# Tuning a minibinder against a DUF1330 protein

The target is a DUF1330 domain-containing protein from Pseudomonadota.

Target sequence: MSAYVIMFRDSTHDPEGLKTYAELALRAPSAKIELVASSKLGRHRVLEGDTIEAAVILRFPEWEDALEWYESPEYQAARKHRLASGTFRAVLIEGMPAGAGE

Starting minibinder: MKKKKKKRRKKNFKFAKKITLEYREELDDYYEQLFFLEILVKVLDEFKGKLNEEELMKEAIKKLKKMGKYPDLVKKWEKIYEKIKHNHHHQ

The two are predicted to dock like this:
Amino acid sequence: MSAYVIMFRDSTHDPEGLKTYAELALRAPSAKIELVASSKLGRHRVLEGDTIEAAVILRFPEWEDALEWYESPEYQAARKHRLASGTFRAVLIEGMPAGAGE
Amino acid sequence: MKKKKKKRRKKNFKFAKKITLEYREELDDYYEQLFFLEILVKVLDEFKGKLNEEELMKEAIKKLKKMGKYPDLVKKWEKIYEKIKHNHHHQ
């Protein structure tokens, strides 16, 4: 059953730290990540609540795949720079079963 | 057959990731780099891994152009393609 990470970047105070994050995050095990949506590659519009800078939706084949990526030593090293560089919110959501809308 | 396809997919991903890491400075952030990597892997899968770096970039740019949504990325990816061609002539 697919799983989704939804991540918001609310603000950035250290753009150079985000560059370090990108470099380290790219080295994490990323074979199972699918980029489903990116506000920066596309667009976004805040419908309710506070302004955001960016948002992404990542899809994984299984819930455990998302945890394996997020909890990997490589991603956790990158994550320290991301969290030090700005304000983020992230959630992992289990997807619906295939054929649920039949 | 399943074992062979899994091995090829792993090889394709490793090759695409190497290129992405090498040229990451031409891409704005992690998610732009991730998109680039995903397209390279898709193209390699379509050609069963039978593309070198130069051929891969040429096909990836063609695929991106066909999407019709990313003219700024096309410009960046063409810059990467030119760098790959230059590097091939210096090896």

The structures and outcomes below come from computation, so they are plausible predictions that no experiment has checked.

1. What does Q33->I do in the binder's second helix? Predicted affinity is lower, and the starting design remains the incumbent, the best so far. Both side chains rest against target L26, but in the binder's first helix K17 loses target R27 and T20 loses target L26. The branched isoleucine may disturb how the two helices share this patch.

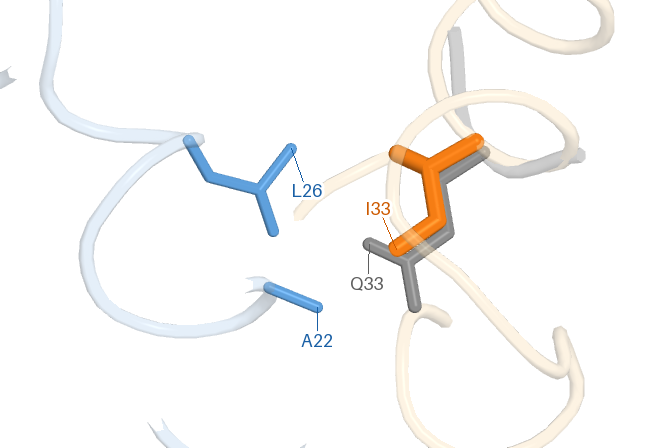
Q33->I beside target A22 and L26, with the old side chain in gray, the new one in orange and target residues in blue. The close-ups each come from a single predicted structure, whose polar contacts are dashed; the description keeps to bonds found in a majority of the models.

2. Does adding a hydroxyl with F35->Y, in the same helix, matter? It is predicted to be neutral and is not kept. Tyrosine preserves the contact with target L41 and also reaches target L35, so either aromatic ring seems to suit these leucines.

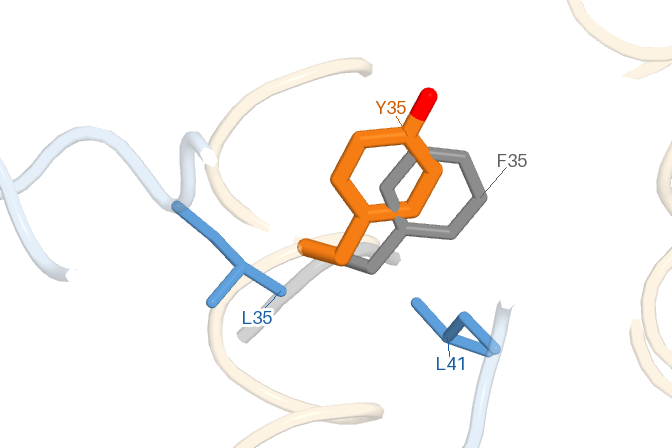
F35->Y with target L35 and L41.

3. How does F13->Y fare in the first helix? Predicted affinity is about the same, so the incumbent stays. The ring still lies against target loop residues S30 and A31, and the hydroxyl adds a hydrogen bond to the backbone of that serine. The bond may only repay the cost of taking the hydroxyl out of water.

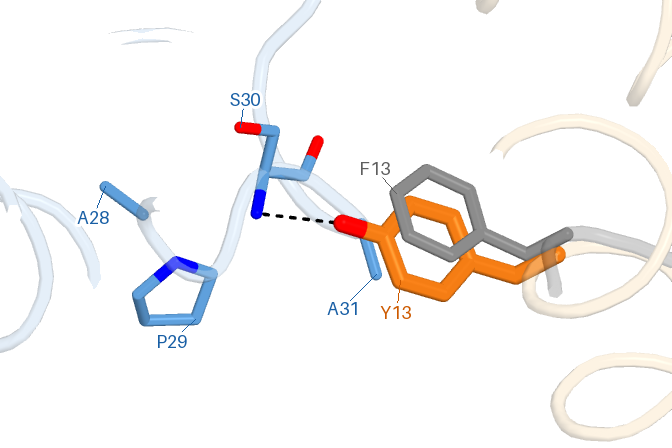
F13->Y beside target A28, P29, S30 and A31.

4. What happens with Y31->F and L34->F together in the second helix? The result is a large predicted loss. Binder F31 still meets target V56 but cannot make the tyrosine's hydrogen bond to target Y21. Binder F34 presses against target I33 and L35, which leucine only grazed. Crowding by the new ring could matter, as could the missing bond, but neither substitution is tested alone.

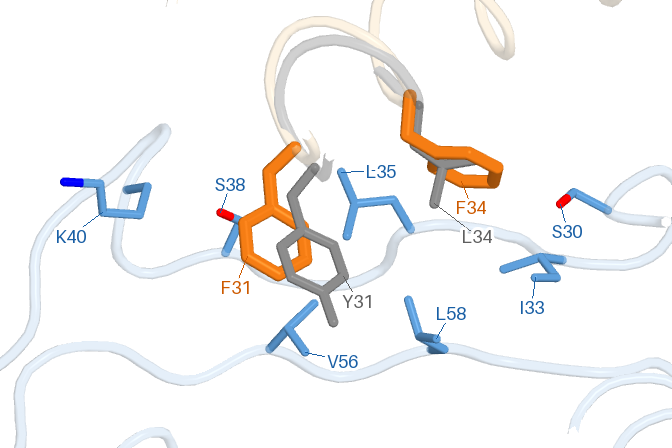
Y31->F and L34->F among target I33, L35, V56 and L58.

5. What comes of shortening a first-helix side chain with L21->V? This design is expected to be a stronger binder and becomes the incumbent. Valine keeps the leucine's contact with target L26 and gives up target R27. In the binder's second helix, Y30 gains a hydrogen bond to target W69, Y31 reaches target L58 and L34 meets target I33. The smaller residue may let that helix settle more snugly, even though binder K17 and R24 lose some contacts.

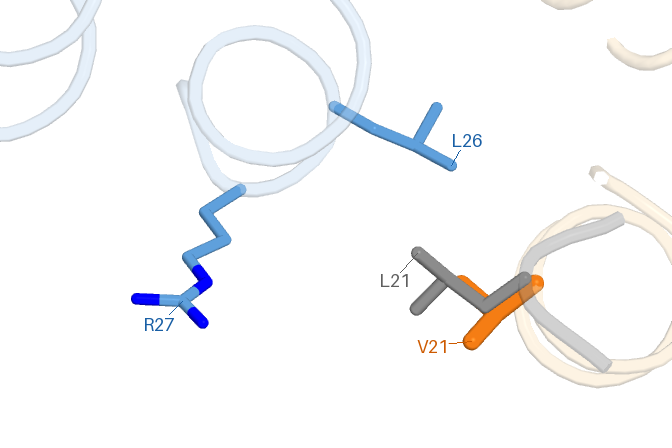
L21->V next to target L26 and R27.

6. How do two arginines, K17->R and E32->R, affect the design? The pair underperforms in silico. Binder K17 hydrogen bonds to the target backbone at L26 and A28, whereas arginine bonds at target R27. Binder position 32 trades contact with target L41 for a bond to the backbone of target K40. Binder Y30 and Y31 also lose their hydrogen bonds, so the new interactions may not cover the losses.

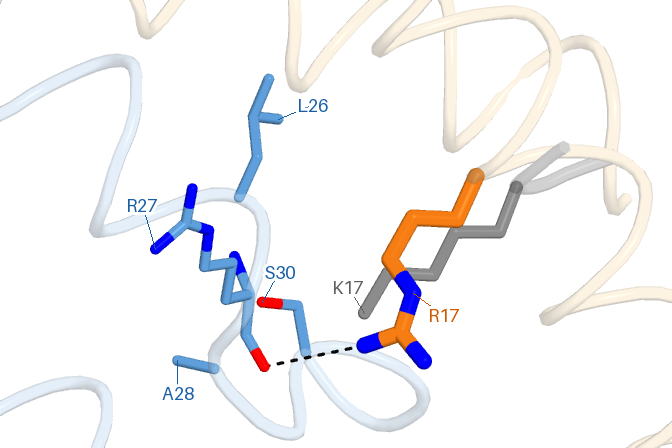
K17->R with target L26, R27, A28 and S30.

7. What is the effect of R24->N in the first helix? Predicted affinity is much lower. Arginine lies against target L26, while the shorter asparagine finds no lasting partner, and binder Y31 loses its bond to target Y21. Reach probably matters here, and perhaps also positive charge near target E23.

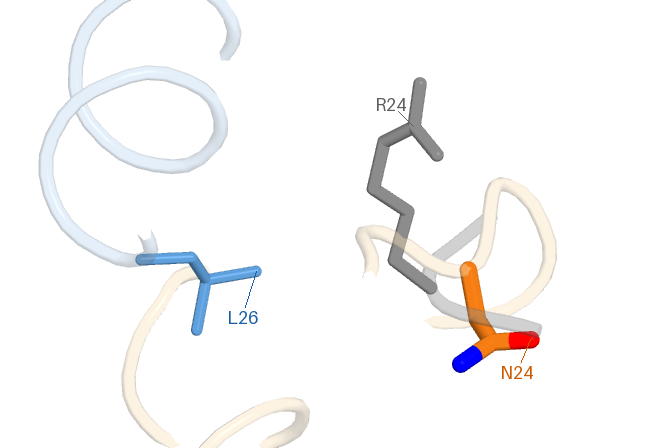
R24->N beside target L26.

8. How does the second helix respond to Y30->F with Q33->W? The combination is predicted to be deleterious. Binder F30 loses the hydrogen bond to target W69 and contact with target Y21, which also loses its bond from binder Y31. Tryptophan spreads beyond target L26 to target A22 and E23, but the wider coverage evidently does not make a better pair.

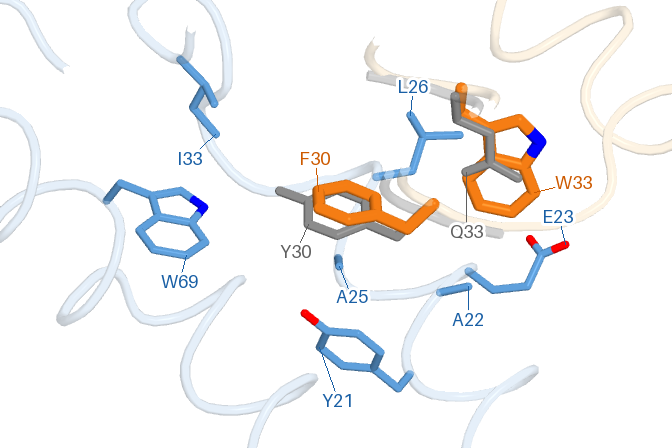
Y30->F and Q33->W with target Y21, A22, E23, L26 and W69.

9. What about D29->L, in the loop between the first two helices? Predicted affinity is essentially unchanged, and the incumbent keeps its aspartate. A salt bridge to target K40 gives way to contacts with target L18, K19 and A22, while binder Y30 and Y31 shift partners. The new packing may roughly offset the lost charge pair.

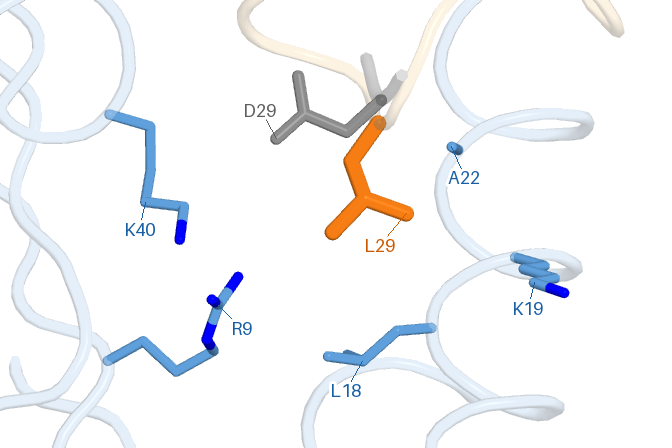
D29->L among target L18, K19, A22 and K40.

10. Where do L37->I in the second helix and L73->D in the fourth lead? They give a predicted loss. Binder position 37 only brushes the target with either side chain, while aspartate nearly abandons the contact that L73 makes with target L41. Binder R24 and Y30 also slip off target L26. A charge beside a leucine is a plausible cause, though the step does not isolate it.

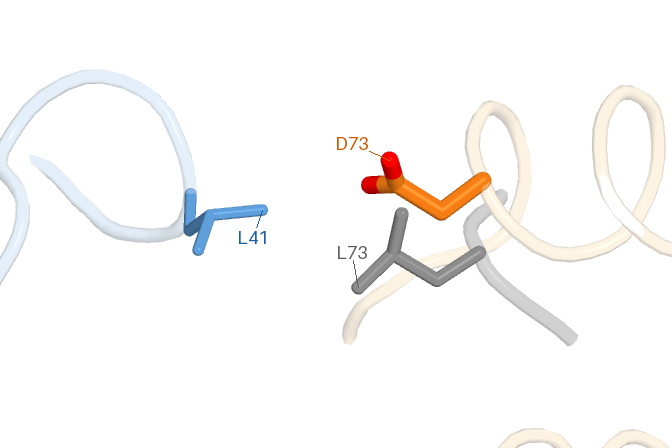
L73->D beside target L41.

11. Does L73->F on its own change the picture? The design is expected to be a weaker binder than the incumbent. Phenylalanine touches target L41 just as leucine does, and nothing else changes, so the contacts do not explain the result.

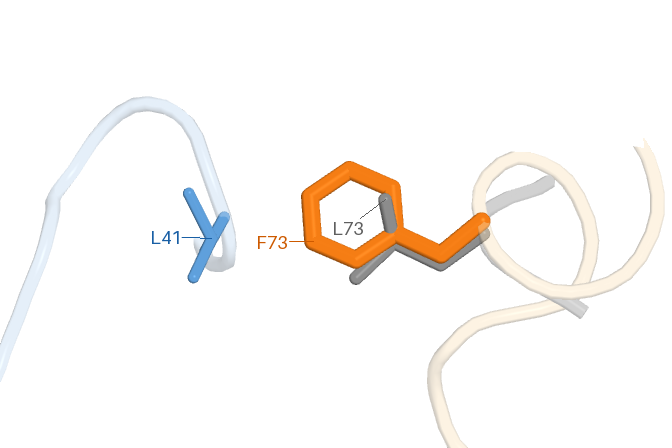
L73->F beside target L41.

12. What follows from pairing D29->S with Y31->E? The pair is predicted to be neutral and is set aside. Serine gives up the salt bridge to target K40. Glutamate loses target Y21 and L58, but keeps target V56, lies against target K40 and hydrogen bonds to target S38. The tyrosine's hydrogen bond thus appears dispensable when other contacts replace it.

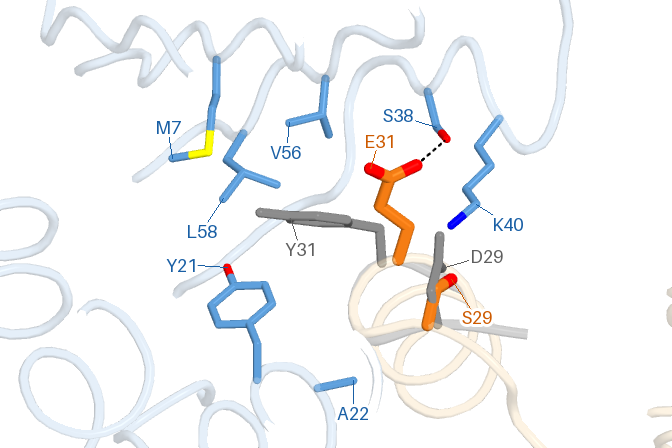
D29->S and Y31->E with target Y21, S38, K40, V56 and L58.

13. And if one neighbor grows while the other shrinks, with Y30->W and Y31->V? The design comes out level in silico, leaving the incumbent in place. Tryptophan contacts target L58 and W69 but lacks the old hydrogen bond, and valine leaves target Y21, V56 and L58 for target L41. New salt bridges from binder D28 and E32 to target K40 may help balance the exchange.

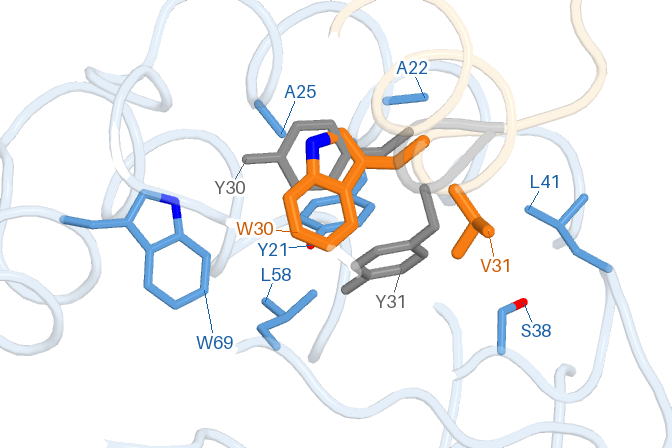
Y30->W and Y31->V among target Y21, L41, L58 and W69.

14. How do R24->I and E32->Q, each removing a charge, perform? Together they lower predicted affinity. Isoleucine touches target E23 and L26, while glutamine keeps little of the glutamate's contact with target L41. Binder Y30 loses target L26, and binder Y31 its bond to target Y21. Either substitution could be responsible.

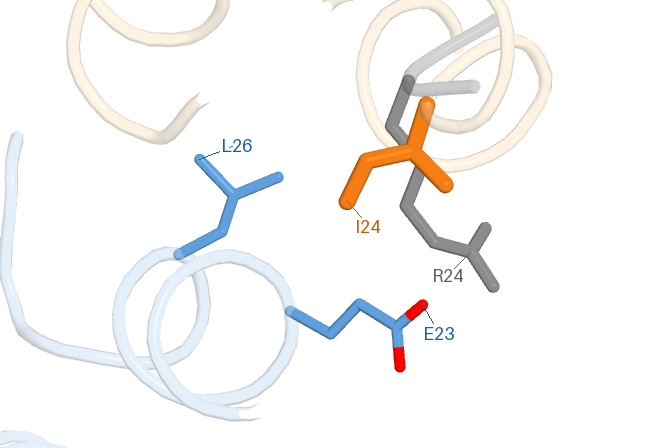
R24->I with target E23 and L26.

15. What does E38->I do where the second helix passes the acidic target E34? It is predicted to be deleterious. Isoleucine removes a close pairing of like charges and touches target L35, but cannot make the glutamate's hydrogen bond to that residue's backbone. Binder Y30 and Y31 lose their bonds too. The backbone bond may be an anchor worth more than the repulsion costs.

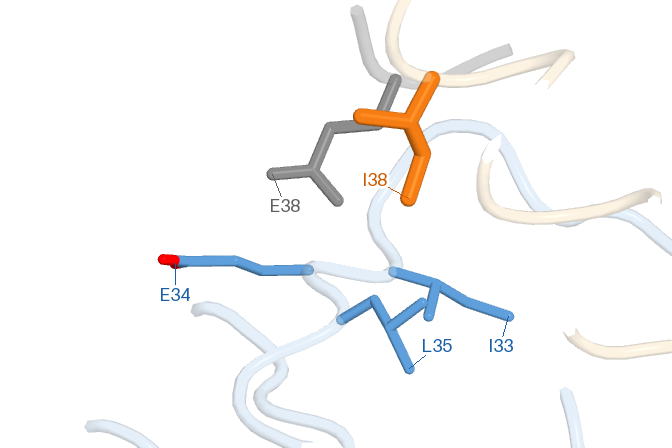
E38->I next to target I33, E34 and L35.

16. What if Q33->G accompanies L73->F? This design underperforms the incumbent in silico. Glycine hardly reaches target L26, which also loses its contacts with binder K17, V21 and R24, while phenylalanine stays on target L41. Since L73->F alone is a predicted loss in step 11, glycine's share is uncertain, although it generally destabilizes helices.

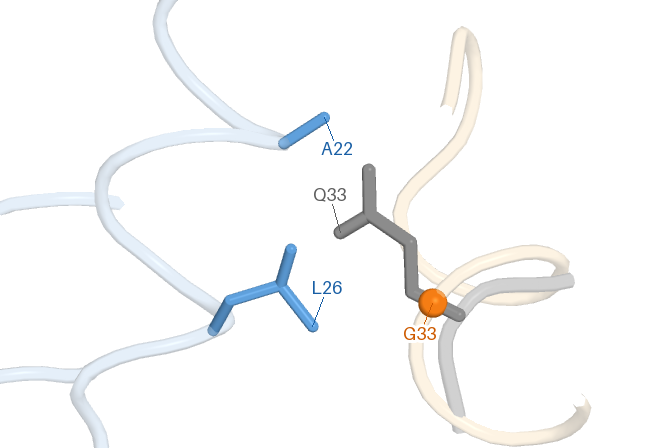
Q33->G with target A22 and L26.

17. How does F13->Y fare alongside V41->R in the second helix? The pair brings a predicted gain and becomes the incumbent. Valine has no stable target contact, but arginine lies against target A31 and hydrogen bonds to the target backbone at A31 and I33. Tyrosine again bonds to target S30, binder K17 regains target R27, and binder K42 meets target E34. F13->Y alone is neutral in step 3, on an earlier incumbent, which points to the arginine or to cooperation between the two.

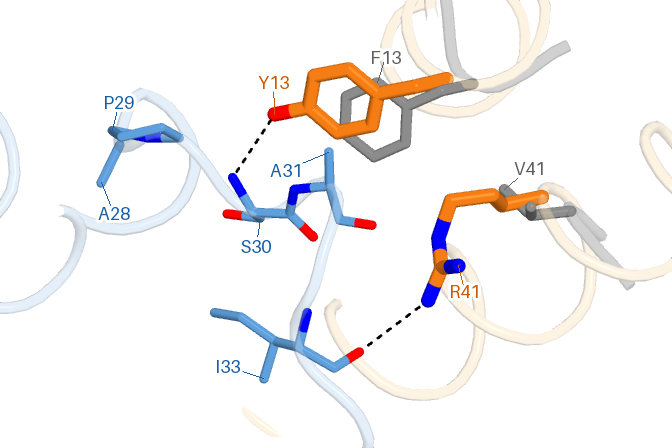
F13->Y and V41->R beside target S30, A31 and I33.

18. What do L37->K and L73->A do together? The design is expected to be a much weaker binder, and neither is kept. Lysine turns a glancing contact with target S30 into a hydrogen bond, but binder K17 loses its backbone bonds to target R27 and A28. Alanine no longer reaches target L41. A disturbed K17, the lost hydrophobic contact, or both may be to blame.

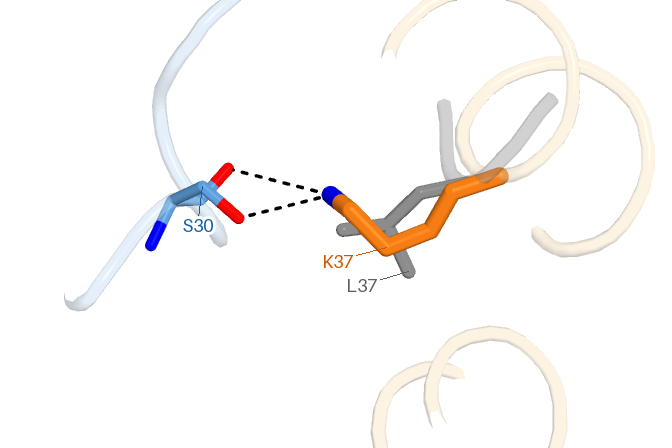
L37->K beside target S30.

The best design overall comes from step 17 and carries F13->Y, L21->V and V41->R. Its predicted affinity is far higher than that of the start, and its interface is modelled with confidence.

Final minibinder: MKKKKKKRRKKNYKFAKKITVEYREELDDYYEQLFFLEILRKVLDEFKGKLNEEELMKEAIKKLKKMGKYPDLVKKWEKIYEKIKHNHHHQ

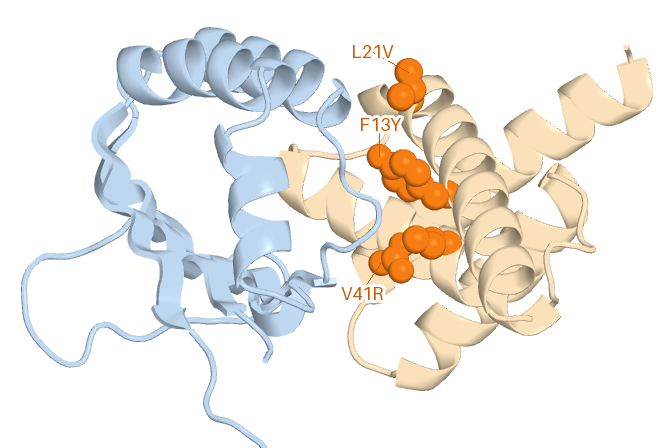
The final complex, with the target in pale blue, the binder in pale orange and the side chains changed from the start as orange spheres.

The predictions favor a binder that covers the target's hydrophobic patches with well-fitted side chains. Binder T20, V21, R24, Y30 and Q33 surround target L26, with valine preferred to leucine at 21, a long arginine at 24 and glutamine at 33. Binder Y31 and L34 cover target I33, V56 and L58, while binder F35, Y70 and L73 gather around target L41. Binder position 35 accepts phenylalanine or tyrosine, and positions 29 to 31 tolerate some changes that supply replacement contacts.

They also favor hydrogen bonds to the target's exposed backbone from L26 to L35, made by binder Y13 and the long, charged K17, E38 and R41. They argue against shortening binder R24 to asparagine, putting isoleucine at 33 or 38, and replacing L73. Added bulk at binder 34 and lysine at 37 deserve caution too, although each appears only in a pair.